# Shaping an antibody against protease inhibitor SIL-V1/SIL-V4

Our target is SIL-V1/SIL-V4, a protease inhibitor from *Streptomyces netropsis*. The site we will look at spans several strands, nearby loops and the N-terminal segment.

Here is the target: SLFAPSALVLTVGEGESAADSGVQRAVTLTCTPKASGTHPAARAACDQLRAVDGDFKALVTTKSDRVCTKEYRPIVITAEGVWDGHRVSYEHKFANPCMASDGKGVVFEF

And here is our starting antibody Fv: VH: EVQLVQSGAEVKKPGASVKVSCKASGYNFTLSFIHWVRQAPGQGLEWIGYILLLIDFPTYRRKFQGRVTMTADTSTSTVYMELSSLRSEDTAVYYCARSALINFDIDYWGQGTLVTVSS VL: DVQVTQSPSSLSASVGDRVTITCRSSQSLEYSKNKNGLSWYLHKPGKAPQLLIYEASNRASGVPDRFSGSGSGTDFTLTISSLQPEDFATYYCQQSVKDPWTFGQGTKVEIK

Backbone model:
Amino acid sequence: SLFAPSALVLTVGEGESAADSGVQRAVTLTCTPKASGTHPAARAACDQLRAVDGDFKALVTTKSDRVCTKEYRPIVITAEGVWDGHRVSYEHKFANPCMASDGKGVVFEF
Amino acid sequence: EVQLVQSGAEVKKPGASVKVSCKASGYNFTLSFIHWVRQAPGQGLEWIGYILLLIDFPTYRRKFQGRVTMTADTSTSTVYMELSSLRSEDTAVYYCARSALINFDIDYWGQGTLVTVSS
Amino acid sequence: DVQVTQSPSSLSASVGDRVTITCRSSQSLEYSKNKNGLSWYLHKPGKAPQLLIYEASNRASGVPDRFSGSGSGTDFTLTISSLQPEDFATYYCQQSVKDPWTFGQGTKVEIK
């Protein structure tokens, strides 16, 4: 082939971990050969991922200017699949939805 | 129940082509890979490539590049592997096998298809 | 390409023996924190390969607990704690971290 695939299943759900969470939303996101999938903003999501070469740790931030409540209602985001032919498995937990809204980026906005 | 059912044994002459089918059932076909792996007599398992069904995109091991073509028919949940310019060293049992896009383990295998290349 | 190499290439053992097989990768197989993309398969003549261990240490469904896997990074081990008659077979390790996916050369476990 002329290129390696970049294709992911992305989820957002409530819970402590990917294994223990109830998935609330899930989309597919394909970035190679072009941005597509069920993600509502596939092109923007792919641009964000390409900017960090698929490094989800670099994409997701725990820093926020917003003041959030201290409510503990954990949100787990996951990404599973391939990026440029390399296996990707990513999981991150936010303490609550407010923290998640600032930290998850356009990639997990769905 | 997940099943992968392959087409029957083939006998071919050197220089010919062979096309092996693999019909999948019991899972979400498009959120998966179908791999092809072969074993020649007296040899170990050799990965040939996969097709990522979400985007209908094959990836081949370099040694097979130019001789192998993998295609899919999503309407019948069937993957095909065609190997051309056959040589005697291509005599092997060819397996299709799946892995899920979420889980990368090759967990279900077809029964195998013996391809014999002889003059 | 990521290469995986098994040791030994073959061994002879008796029913009840403890058997260990090692697999060494040319690159780290840790693709995520504490996740290693290394699987073990059992293969008997005339049958399809059977997944035994995934993610280095997790037994696949239906696999007896005498099979265990361990290791991380570049060094991995499959252990059969008490060999049974049905365990005489060829065993393969396989990495799924980076294309192309690669199998070890195999370890044949034979009756002594």

All structures and effects on binding are computed by a model, and none is measured. H: and L: mark the antibody's heavy and light chains, each numbered sequentially, and residues without a prefix belong to the target.

## L:Ser32His

We begin in CDR-L1, replacing a small hydroxyl side chain with an imidazole. The starting design has no reliable pose, so we cannot say what any of its residues touch. The variant ranks just as poorly and is no easier to place, so we keep the start.

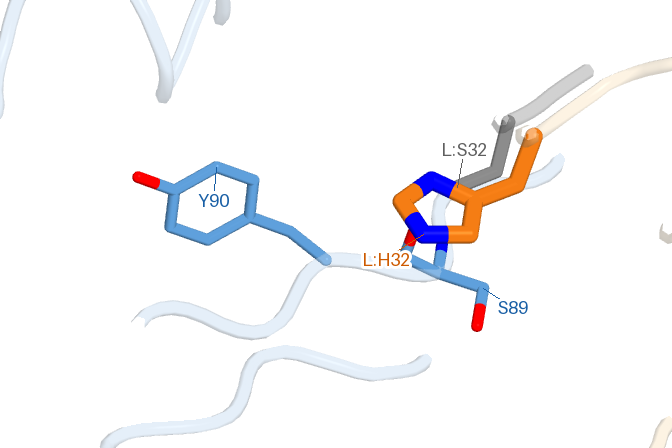
L:Ser32His, with the old side chain gray, the new one orange, and target Ser89 and Tyr90 blue. Only one of the repeated predictions is pictured each time, with dashes for its possible hydrogen bonds; the text goes by what most predictions agree on, which may be fewer bonds.

## H:Leu54Ile

In CDR-H2, this swap keeps a hydrophobic side chain but moves its branch toward the backbone. The ranking stays equally low, and the pose remains uncertain.

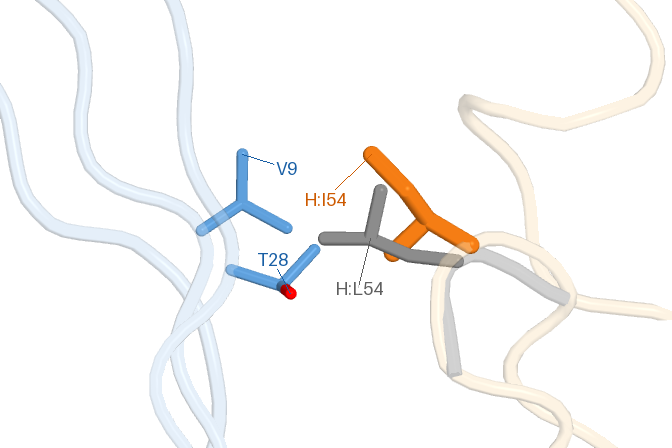
H:Leu54Ile with target Val9 and Thr28, the old binder laid onto the new pose.

## H:Leu101Val + L:Tyr31Trp + L:Ser96Glu

Now a CDR-H3 side chain shrinks, a CDR-L1 ring grows, and CDR-L3 gains an acid. Predicted affinity is as poor as before, with no trustworthy contacts to interpret.

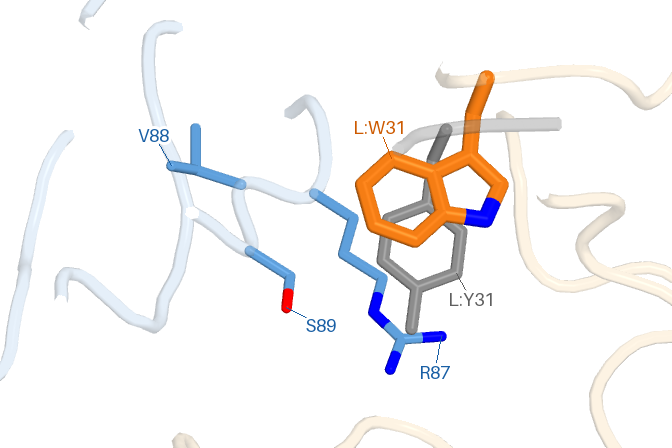
L:Tyr31Trp with target Arg87, Val88 and Ser89.

## H:Leu101Phe

Here the same CDR-H3 leucine becomes a larger, aromatic residue. This variant ranks level with the start. Extra bulk at this position does not settle the pose by itself.

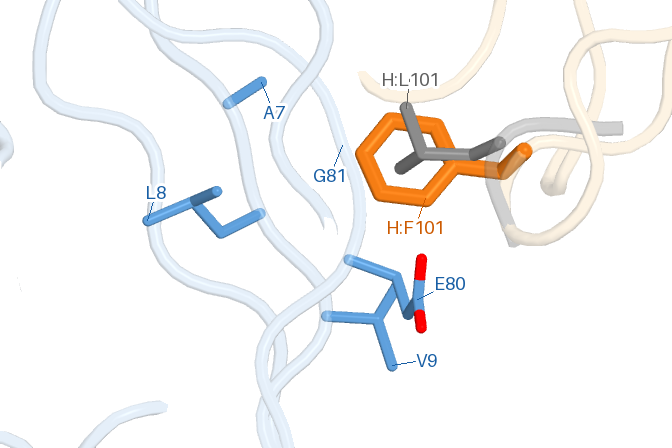
H:Leu101Phe with target Ala7, Leu8, Val9, Glu80 and Gly81.

## L:Tyr31Glu + L:Asp99His

CDR-L1 trades a ring for an acid, while CDR-L3 trades an acid for histidine. We see no change in rank, and the antibody's placement stays in doubt.

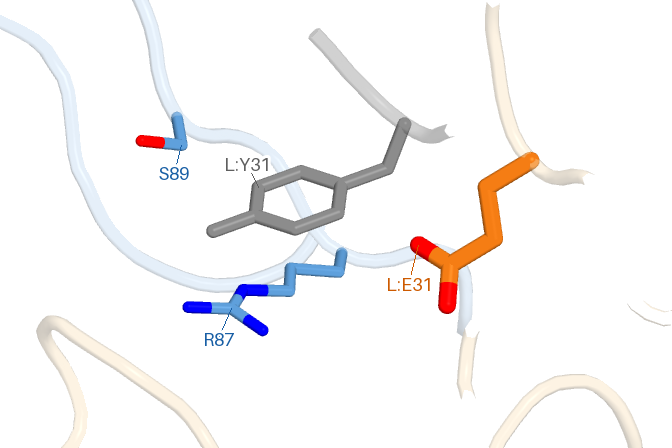
L:Tyr31Glu with target Arg87 and Ser89.

## H:Leu54Val + L:Lys35Gln + L:Gly37Gln

These swaps shorten a CDR-H2 side chain and put glutamines in place of a charged lysine and a flexible glycine in CDR-L1. The variant ranks neither higher nor lower, and no dependable pose emerges.

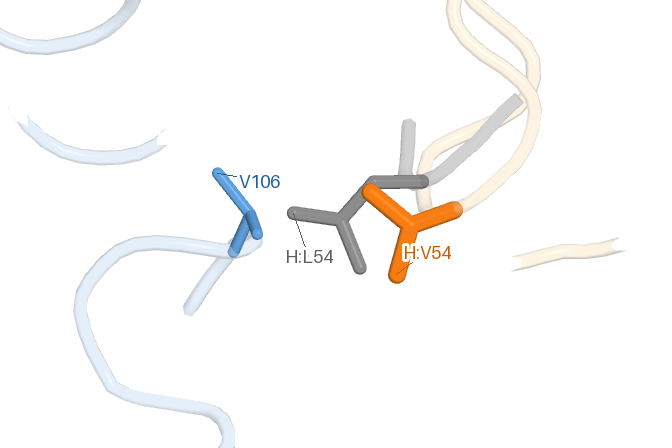
H:Leu54Val with target Val106, the old binder laid onto the new pose.

## H:Phe57Leu

A flat aromatic ring in CDR-H2 gives way to a branched aliphatic group. Predicted affinity stays poor and the pose unresolved, leaving the start as the best design so far.

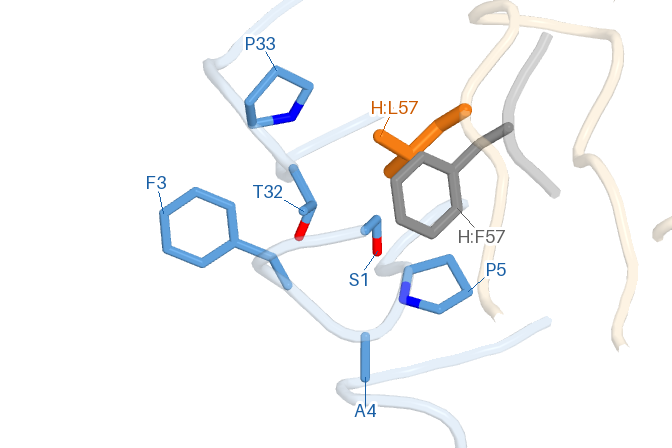
H:Phe57Leu with target Ser1, Phe3, Ala4, Pro5, Thr32 and Pro33.

## H:Phe104Leu + L:Tyr31Phe + L:Ser96Asp

CDR-H3 loses a ring, CDR-L1 loses a hydroxyl, and CDR-L3 gains a short acid. This variant ranks far higher, and we carry all three swaps forward.

We now have a pose to read, and the new residues converge on Arg87. H:Leu104 lies against it, L:Phe31 touches both it and Ser89, and L:Asp96 forms a salt bridge with it. Arginine plausibly suits this combination, with nonpolar cover for its long side chain and an acid for its charged tip. We cannot credit any one swap, and recall that an acid at L:96, glutamate, did not help in different company.

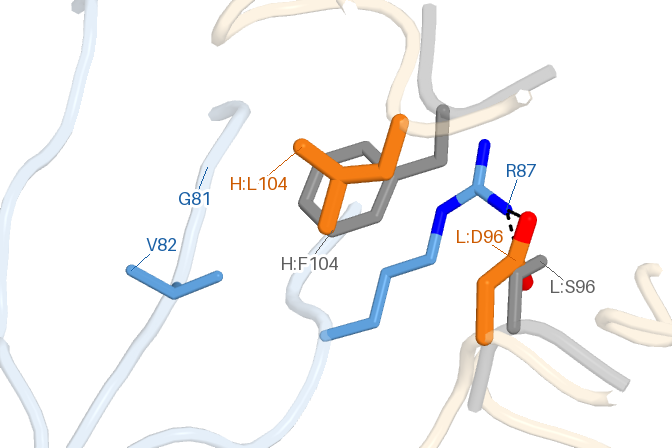
H:Phe104Leu and L:Ser96Asp with target Gly81, Val82 and Arg87.

## H:Phe57Tyr

In the best design so far, H:Phe57 of CDR-H2 rests against Phe3, Pro5 and Pro33. This swap adds a hydroxyl to its ring. Predicted affinity increases slightly, and we keep the tyrosine.

The packing survives, and H:Tyr57 adds a hydrogen bond to the backbone of Phe3, which probably accounts for the small gain.

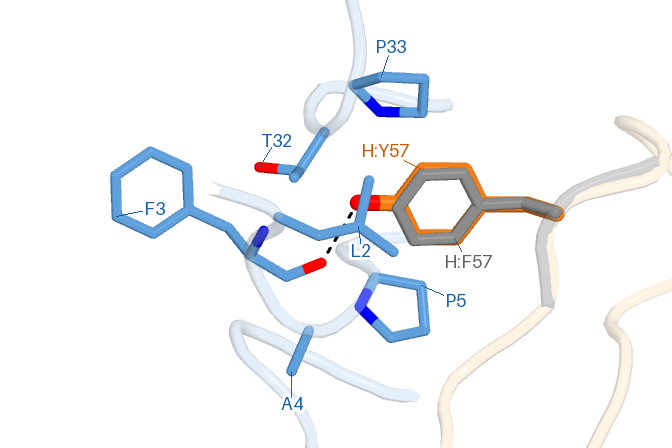
H:Phe57Tyr with target Leu2, Phe3, Ala4, Pro5, Thr32 and Pro33.

## L:Ser32Leu

L:Ser32 in CDR-L1 sits against Ser89 and hydrogen-bonds to its backbone. What happens with leucine there? The variant ranks far worse, so serine stays.

The pose becomes unreliable again. Leucine's side chain cannot make that hydrogen bond, and it may also be too bulky for such a close approach.

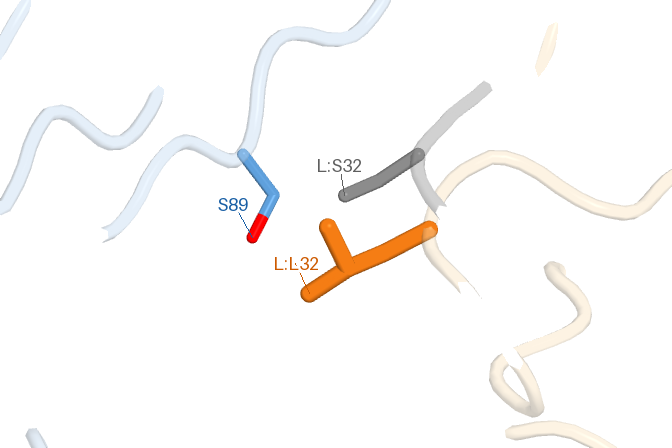
L:Ser32Leu with target Ser89.

## L:Asp96Tyr + L:Lys98Gln

Both swaps remove a charge from CDR-L3, where L:Asp96 pairs with Arg87 and L:Lys98 leans on His86. Predicted affinity decreases, and neither is kept.

L:Tyr96 only grazes Arg87, while L:Gln98 stays against His86 and adds a hydrogen bond to it. Elsewhere, contacts appear with Ser1 and Leu2, and the H:Ile102 backbone bonds to Arg87. However, CDR-L1 loses some of its hold on Ser89, and H:Ile55 leaves Pro33. The missing salt bridge likely outweighs the gains, though this variant does not isolate it.

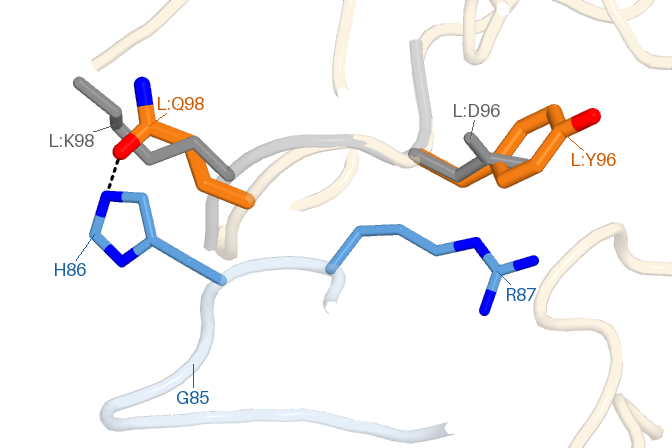
L:Lys98Gln and L:Asp96Tyr with target Gly85, His86 and Arg87.

## H:Ile55Met + H:Ile102Arg + L:Asp96Tyr

H:Ile55 in CDR-H2 touches Thr30 and Pro33, H:Ile102 in CDR-H3 touches Val9 and Glu80, and L:Asp96 pairs with Arg87. With methionine, arginine and tyrosine in their places, the variant ranks far lower, and we set it aside.

The new heavy-chain residues keep the same partners, and H:Arg102 adds a backbone hydrogen bond to Arg87, but no salt bridge to Glu80. L:Tyr96 scarcely reaches Arg87, and the salt bridge from L:Glu55 to that arginine also disappears. Packing is gained at Leu2 and Val82 and lost at Phe3 and Ser89. A plausible reading is that Arg87 loses acidic partners just as another positive charge arrives nearby.

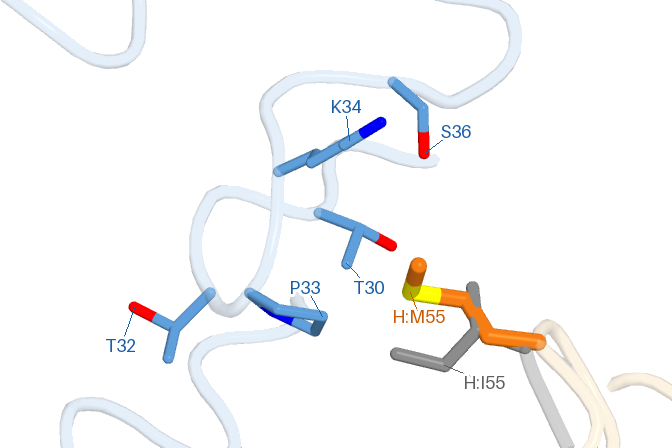
H:Ile55Met with target Thr30, Thr32, Pro33, Lys34 and Ser36.

## L:Phe31Glu + L:Asp96Lys

The CDR-L1 ring covering Arg87 and Ser89 becomes an acid, and the CDR-L3 acid paired with Arg87 becomes a base. Predicted affinity decreases sharply, so both swaps are dropped.

No credible pose remains. Lysine may repel Arg87, and glutamate probably cannot replace the ring's packing, but we cannot separate these effects.

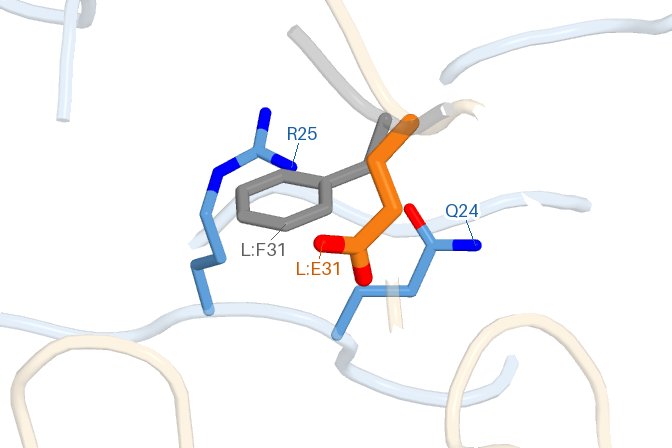
L:Phe31Glu with target Gln24 and Arg25, the old binder laid onto the new pose.

## H:Leu101Gln + L:Phe31Gln + L:Glu55Thr

H:Leu101 contacts Val9 and Gly81, L:Phe31 covers Arg87 and Ser89, and L:Glu55 in CDR-L2 makes a salt bridge with Arg87. All become neutral and polar. The result ranks much worse, and the best design so far stands.

The antibody can no longer be placed with confidence. Giving up hydrophobic packing and a charge pair together is the likely cause.

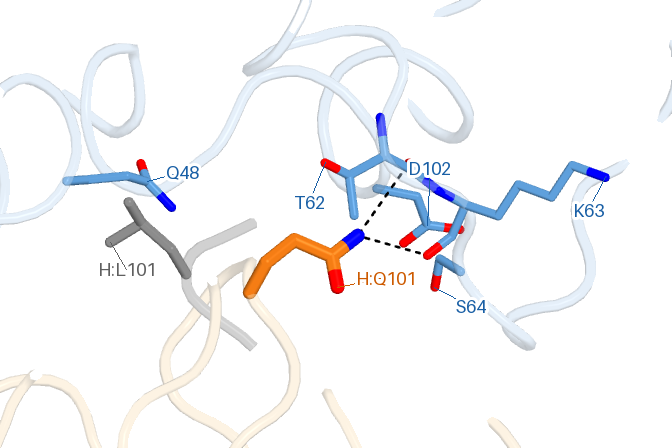
H:Leu101Gln with target Gln48, Thr62, Lys63, Ser64 and Asp102, the old binder laid onto the new pose.

## H:Asp105Glu + L:Trp101Tyr

H:Asp105 in CDR-H3 forms a salt bridge with Arg87, while L:Trp101 in CDR-L3 has no consistent target contact. The acid gets longer and the aromatic smaller. This variant ranks better, and both swaps stay.

H:Glu105 keeps the salt bridge, and L:Tyr101 hydrogen-bonds to the backbone of Gly85. Elsewhere, H:Thr59 and H:Tyr60 gain hydrogen bonds to the backbones of Phe3 and Ser1, and H:Leu104 reaches Val82, although H:Leu101 leaves Gly81. The benefit may come from the new hydroxyl, a small reseating of the antibody, or both.

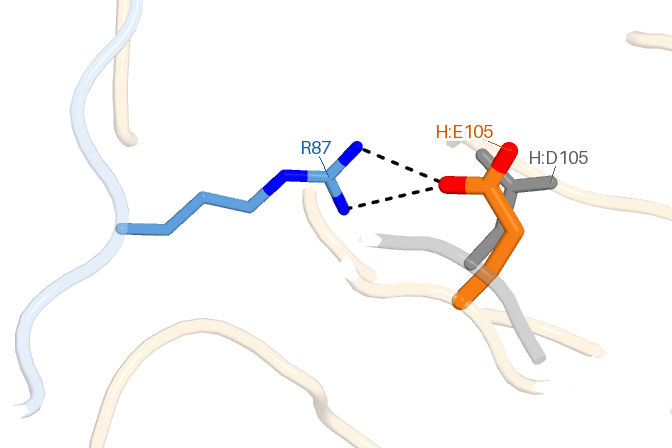
H:Asp105Glu with target Arg87.

## What this target wants

The overall best design carries H:Phe57Tyr + H:Phe104Leu + H:Asp105Glu + L:Tyr31Phe + L:Ser96Asp + L:Trp101Tyr. It ranks far higher than the start, with a confidently predicted interface.

Here is its sequence: VH: EVQLVQSGAEVKKPGASVKVSCKASGYNFTLSFIHWVRQAPGQGLEWIGYILLLIDYPTYRRKFQGRVTMTADTSTSTVYMELSSLRSEDTAVYYCARSALINLEIDYWGQGTLVTVSS VL: DVQVTQSPSSLSASVGDRVTITCRSSQSLEFSKNKNGLSWYLHKPGKAPQLLIYEASNRASGVPDRFSGSGSGTDFTLTISSLQPEDFATYYCQQDVKDPYTFGQGTKVEIK

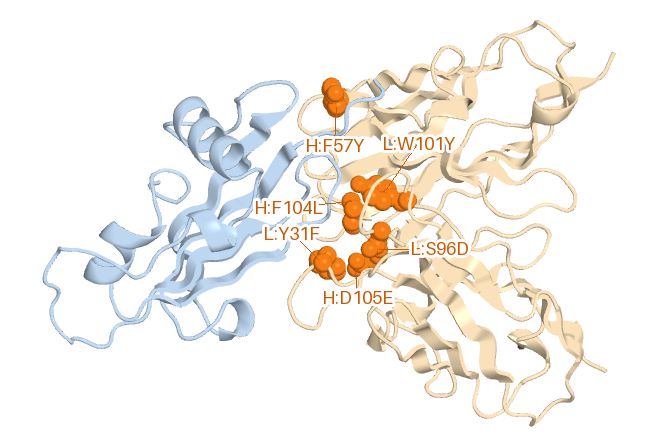
The whole final complex, with the target pale blue, the binder pale orange, and side chains that differ from the start as orange spheres.

So what do we take home? The predictions favor building around Arg87, with acids at L:55, L:96 and H:105, and nonpolar cover from L:Phe31 and H:Leu104. Beside it, they favor a small hydrogen-bonding residue at L:32 for Ser89, and the best design offers Gly85 a tyrosine hydroxyl from L:101.

The heavy chain extends the modelled interface with hydrophobic side chains, at H:101 and H:102 over Val9, and at H:54 and H:55 along Thr28, Thr30 and Pro33. At H:57, tyrosine is slightly preferred to phenylalanine, combining ring packing with a bond to the target's N-terminal backbone.

The predictions argue against a bulky nonpolar residue at L:32. They also disfavor removing or reversing the acids around Arg87, adding positive charge nearby, and making L:31 or H:101 strongly polar, although those lessons come from combined swaps.